# Mutating a minibinder against a putative phosphoserine phosphatase

The target is putative phosphoserine phosphatase 2 from the Parcubacteria group.

Target sequence: MVKSRRLKNKYYILRHGQTIHQTNKKDIIYGWPDDTIPCGLTSLGKKQIKHSAQQLKNEKIDLIFSSDARRTKETAEIVAQALGSKKVIFDTRLRDKNWGIFQEKPKSLLAGYFKDPTEMLTKAPARGESWQGVQKRIAAVIKNIESRYRGKNVLIISHGDPLCLLQGWMYNLDTKDLLYILTHKNEKIIKGGLDISYPQPGEWRKLAYNTSQ

Starting binder: SERQFIDLAYYLVRLMAREIREKLPQYSTPRERLRFLRKLQRDLRSEFRDYLPAAARDLSPRAFRRVERRATRIVARMNRRISREIARVRRSL

Every structure and binding effect here is a computed estimate, and none has been measured.

## 1. Tyr11Arg + Glu47Asp

Binder Tyr11 rests against target Ile101 and Gln103. Binder Glu47 touches target Ala126 and holds Arg127 through a salt bridge and a backbone hydrogen bond. Would mutating both help or hurt?

Prediction: Hurt, badly. No reliable complex emerges, so the starting design remains the reference. Aspartate's shorter reach or arginine's positive charge could be responsible.

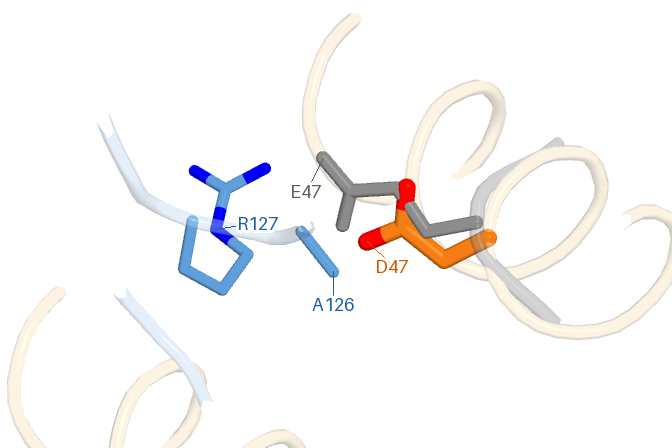
Glu47Asp overlaid on the reference pose near target Ala126 and Arg127, with the old side chain gray, the new one orange and target residues blue. Only one of the repeated predictions is pictured each time, with dashes for its possible hydrogen bonds; the discussion ignores those that don't recur across predictions.

## 2. Tyr11Leu + Leu93Met

Binder Tyr11 lies on target Ile101 and Gln103, while the binder's terminal Leu93 has no lasting contact. Does this pair improve complementarity?

Prediction: No, modelled binding worsens sharply, and the binder's placement becomes uncertain. Losing the tyrosine ring is the likelier cause, though the mutations are not separated.

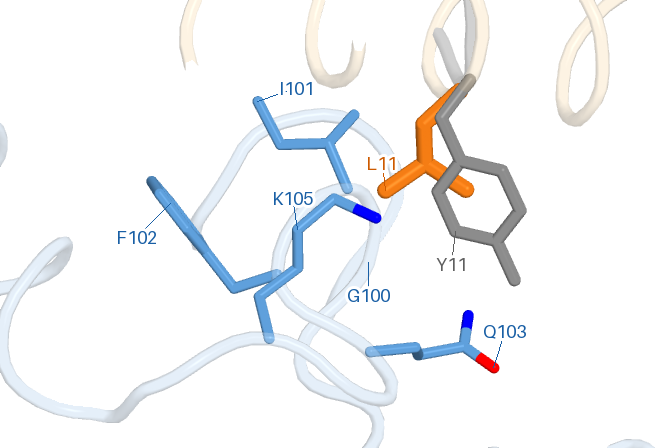
Tyr11Leu overlaid on the reference pose, near target Ile101, Gln103 and Lys105.

## 3. Asp43Gln

Binder Asp43 sits against target Arg127 and forms a salt bridge with it. Does binding drop with glutamine here?

Prediction: Yes, it is expected to drop steeply, with no dependable binding arrangement. Glutamine can hydrogen bond but is neutral, which suggests that the negative charge matters.

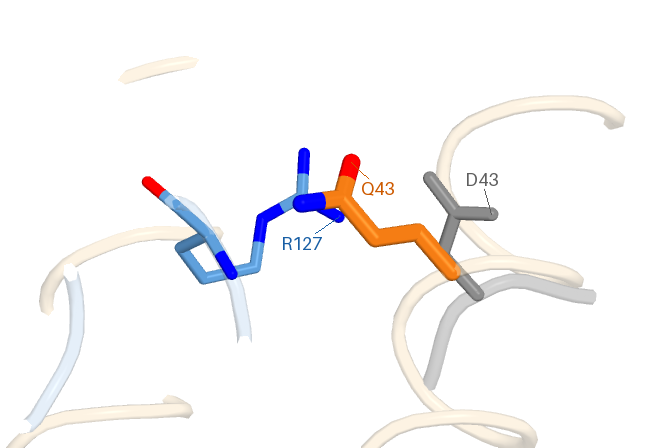
Asp43Gln overlaid on the reference pose beside target Arg127.

## 4. Arg18Phe

Arg18, on the binder's first helix, only grazes target Trp32. Would phenylalanine help or hurt?

Prediction: Hurt, considerably. The model cannot settle on a complex. Aromatic rings can stack, but nothing indicates that these do, and such a faint original contact does not explain the loss.

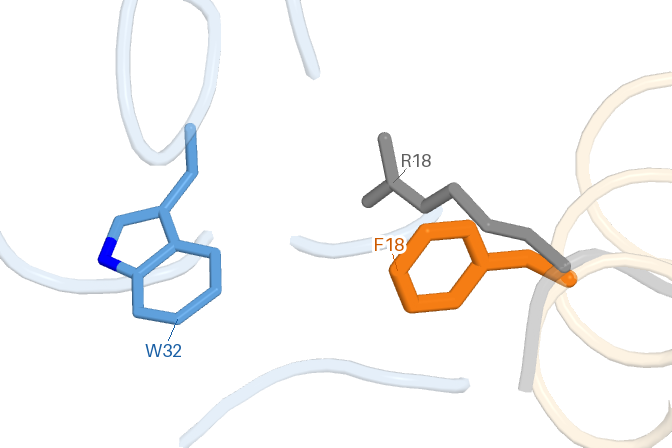
Arg18Phe overlaid on the reference pose near target Trp32.

## 5. Leu15Ala + Glu47Gln

Binder Leu15 touches target Gly100, Ile101 and Arg127, and binder Glu47 pairs with that same arginine. Do these mutations improve the fit?

Prediction: No, computed binding is far worse, with no trustworthy placement. The variant removes both hydrophobic bulk and a negative charge around target Arg127, and either could matter.

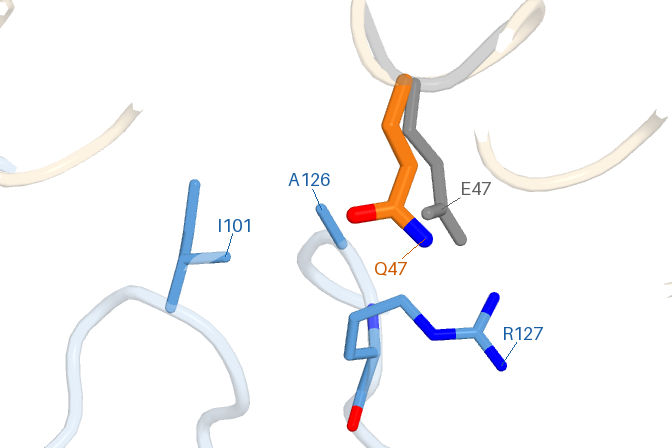
Glu47Gln overlaid on the reference pose, with target Ile101, Ala126 and Arg127.

## 6. Gln4Phe

Gln4, near the start of the binder's first helix, leans on target Leu109. Does phenylalanine make binding drop?

Prediction: Yes, modelled binding falls a long way, and the complex is no longer well defined. A leucine neighbour might seem to welcome a hydrophobic ring, but this one may be too bulky.

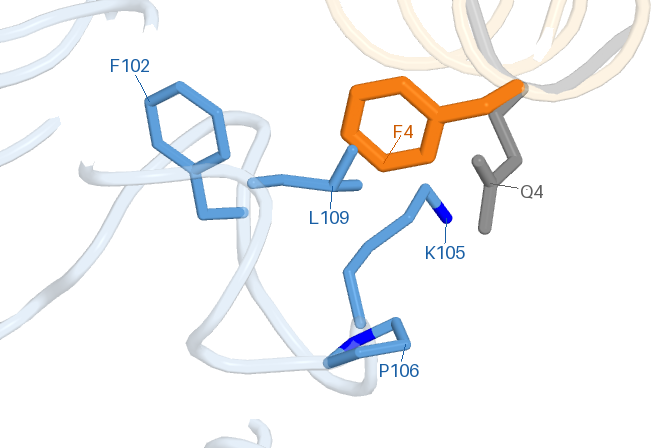
Gln4Phe overlaid on the reference pose, near target Phe102, Lys105, Pro106 and Leu109.

## 7. Gln4Ala

Would trimming binder Gln4 to alanine, at its contact with target Leu109, help or hurt?

Prediction: Neither, really, and the reference stays. Alanine only brushes target Leu109, so the glutamine's contact apparently contributes little.

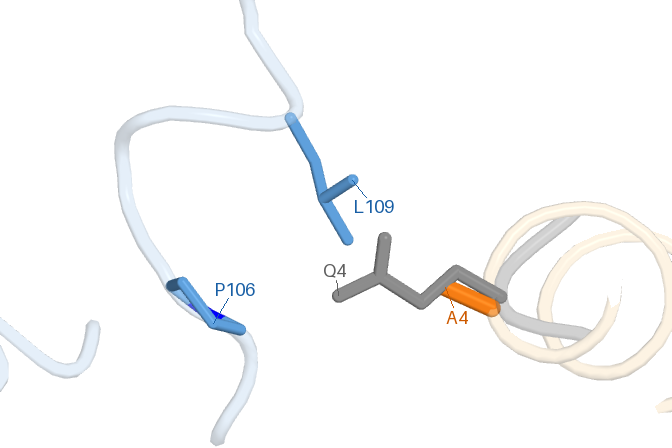
Gln4Ala beside target Pro106 and Leu109.

## 8. Asp58Asn

Asp58, on the binder's second helix, has no consistent partner on the target. Does asparagine improve complementarity?

Prediction: Yes, predicted binding improves greatly, and this variant becomes the reference. Asn58 touches target Gly112 and hydrogen bonds to its backbone. Binder Ala54 now meets target Tyr113, and binder Arg57 bonds to that tyrosine's backbone.

Unlike aspartate, asparagine can donate a hydrogen bond to a backbone carbonyl. That probably helps the helix settle against this target loop.

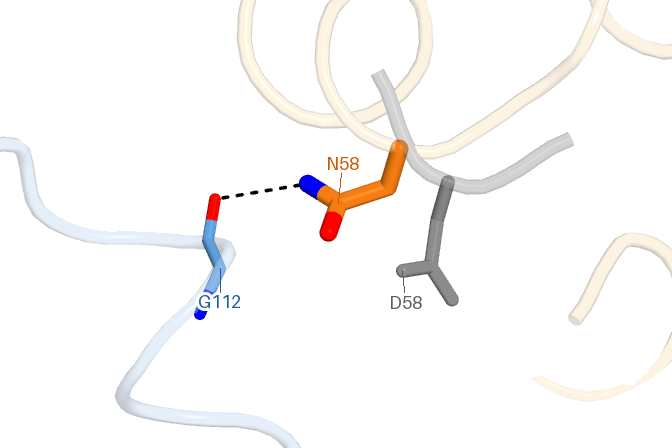
Asp58Asn next to target Gly112.

## 9. Phe5Trp + Leu15Ala

Binder Phe5 just reaches target Tyr113, while binder Leu15 contacts target Gly100, Ile101 and Arg127. Does binding drop when the first grows and the second shrinks?

Prediction: No, computed binding climbs, and both mutations enter the reference. Trp5 lies against target Gly112 and Tyr113, and binder Leu8 also gains Tyr113. Ala15 hardly reaches target Arg127, and binder Tyr11 loses target Gln103.

The larger ring plausibly covers the loop better, although neither mutation is tested alone. Alanine's acceptance here also points toward Glu47Gln as the trouble in variant 5.

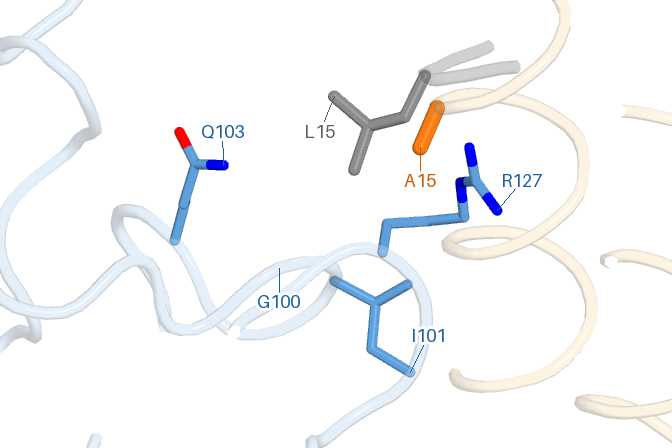
Leu15Ala with target Gly100, Ile101, Gln103 and Arg127.

## 10. Ser92Ala

Ser92, on the binder's third helix, makes no regular target contact. Would alanine help or hurt?

Prediction: Neither, really, so the mutation is not kept. Alanine likewise stays clear of the target, which probably explains the indifference.

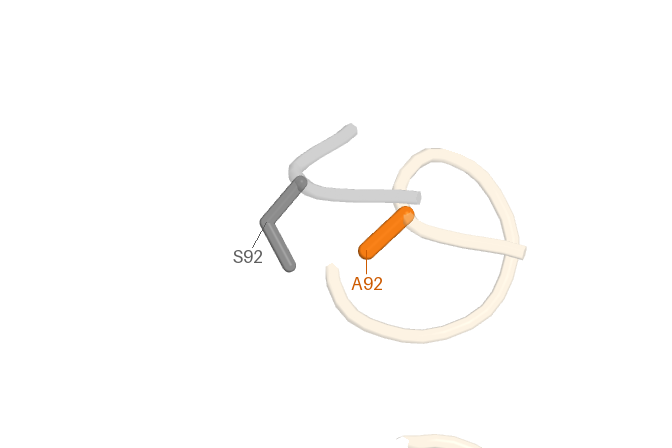
Ser92Ala, with no target residue close enough to draw.

## 11. Arg33Lys + Leu40Met

On the binder's second helix, Arg33 has no persistent target contact and Leu40 skims target Arg127. Do these conservative swaps improve the fit?

Prediction: No, modelled binding worsens markedly. Lys33 remains out of contact and Met40 still skims the arginine, but binder Leu8 loses target Tyr113. The contacts at the mutated sites do not account for so large a decline.

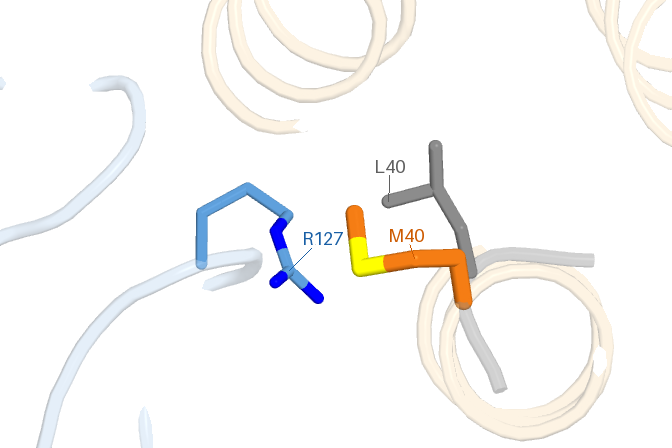
Leu40Met near target Arg127.

## 12. Tyr11Gln

In the reference, binder Tyr11 now lies against target Ile101 and Lys105. Does glutamine make binding drop?

Prediction: Yes, it is expected to drop. Gln11 keeps both neighbours and binder Ala15 gains contact with target Arg127, but binder Leu8 slips off target Tyr113. A broad ring may fill this spot better, which would also fit the losses in the variants carrying arginine or leucine here.

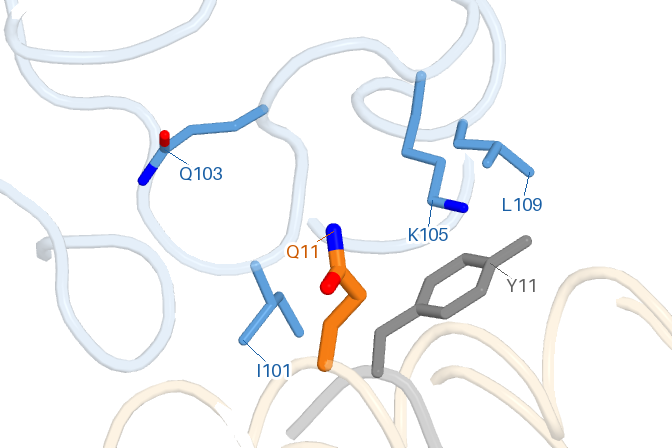
Tyr11Gln among target Ile101, Gln103, Lys105 and Leu109.

## 13. Gln4Lys

Binder Gln4 still touches target Leu109. Would lysine help or hurt?

Prediction: Help, and Lys4 joins the reference. It keeps the Leu109 contact and adds hydrogen bonds to the backbone of target Leu109 and Ala111.

These residues lie where a short target helix ends, a place where exposed carbonyls tend to welcome positive charge. Lysine's slender chain can probably deliver its amine there, whereas alanine and phenylalanine have no side-chain donor to offer.

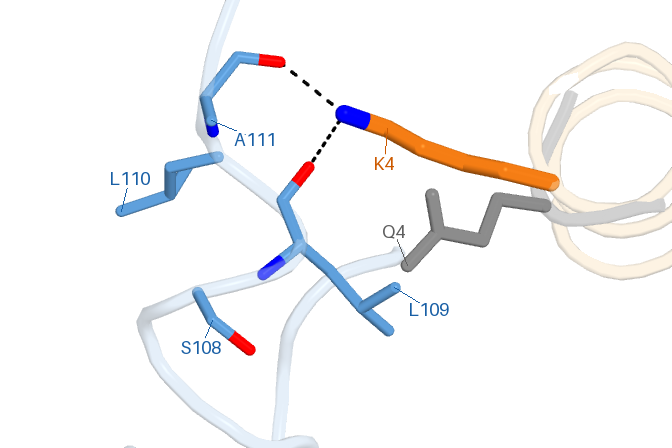
Gln4Lys beside target Ser108, Leu109, Leu110 and Ala111.

## 14. Trp5Ile

Binder Trp5 covers target Gly112 and Tyr113. Does isoleucine improve complementarity?

Prediction: No, computed binding is much worse, and no convincing complex forms. Both phenylalanine and tryptophan support a complex, so this position seems to need a flat aromatic face more than hydrophobicity alone.

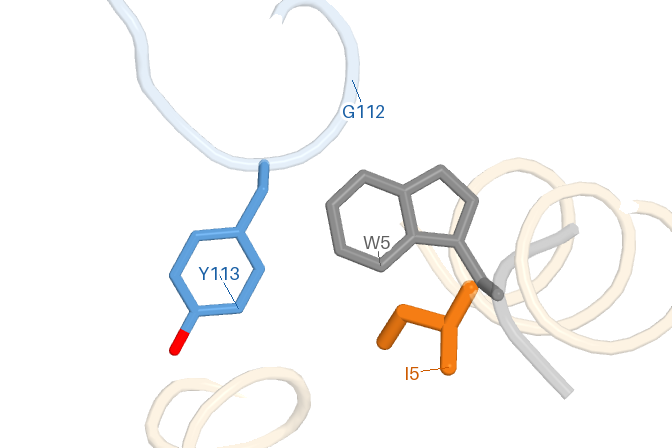
Trp5Ile near target Gly112 and Tyr113.

## 15. Glu47Asp + Arg57Asn

Binder Glu47 touches target Ala126 and grips Arg127. Binder Arg57 bonds to the backbone of target Tyr113 and lies along Lys115. Does binding drop when both are shortened?

Prediction: Yes, predicted binding drops heavily, leaving the binder's position unresolved. Either shorter side chain may fall short of its partners. Glu47Asp also appears in variant 1, but is never isolated.

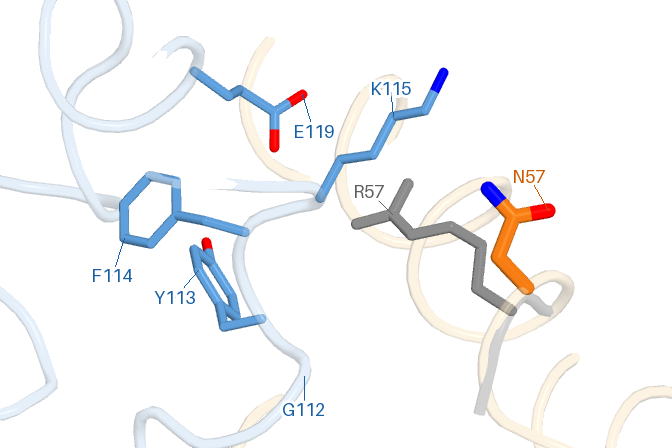
Arg57Asn overlaid on the reference pose, near target Gly112, Tyr113, Phe114, Lys115 and Glu119.

## 16. Glu47Gly

Binder Glu47 supplies a salt bridge and a backbone hydrogen bond to target Arg127, plus contact with Ala126. Would glycine help or hurt?

Prediction: Hurt, severely. Gly47 only grazes target Tyr113 and Ala126, and both bonds disappear. Binder Asp50 gains contact with target Lys123, but binder Leu12 loses target Arg127, and binder Lys39 ends up near that arginine's like charge.

This lone mutation is the clearest evidence for glutamate here. Together with the aspartate and glutamine variants, it suggests that both length and charge matter.

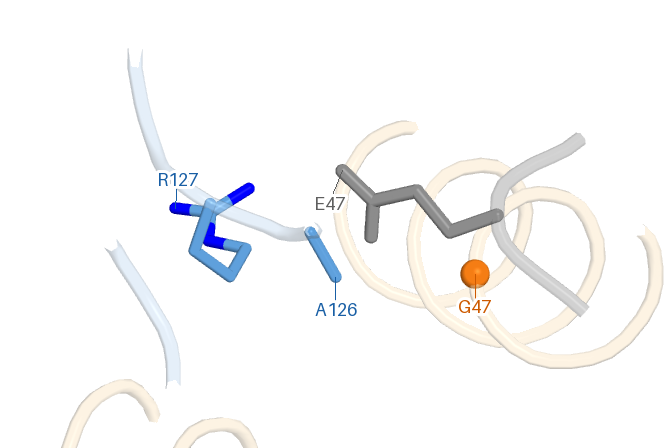
Glu47Gly with target Ala126 and Arg127.

## What this target wants from a binder

The best design is variant 13, carrying Gln4Lys + Phe5Trp + Leu15Ala + Asp58Asn. It has a confidently modelled interface and is predicted to bind far better than the starting design.

Final binder: SERKWIDLAYYLVRAMAREIREKLPQYSTPRERLRFLRKLQRDLRSEFRDYLPAAARNLSPRAFRRVERRATRIVARMNRRISREIARVRRSL

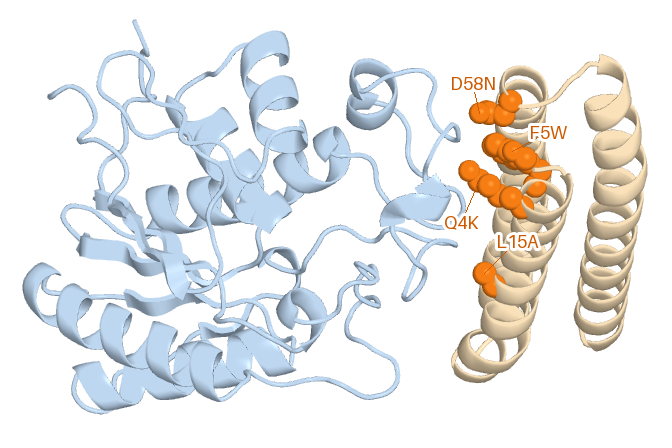
The final complex, with the target pale blue, the binder pale orange and side chains that differ from the start as orange spheres.

The predictions favor surrounding target Arg127 with acidic side chains. Binder Asp43 and Glu47 are both sensitive to replacement. Binder Glu19 adds another salt bridge, and Leu12 and Met16 lie against the arginine, though these three are untested.

Along target residues 109 to 113, the predictions favor hydrogen bond donors that reach the backbone: binder Lys4, Asn58 and probably Arg57. They also favor aromatic rings, with binder Trp5 over target Gly112 and Tyr113, and binder Tyr11 against target Ile101 and Lys105. Binder Leu8 links these patches through target Ile101, Phe102 and Tyr113. Position 15 can be small, at least alongside Trp5.

In the binder, the predictions argue against neutralizing Asp43, shortening or neutralizing Glu47, removing the rings at 5 or 11, restoring aspartate at 58, or placing phenylalanine at 4 or 18. Even mild swaps outside the main contacts deserve caution, as Arg33Lys + Leu40Met shows.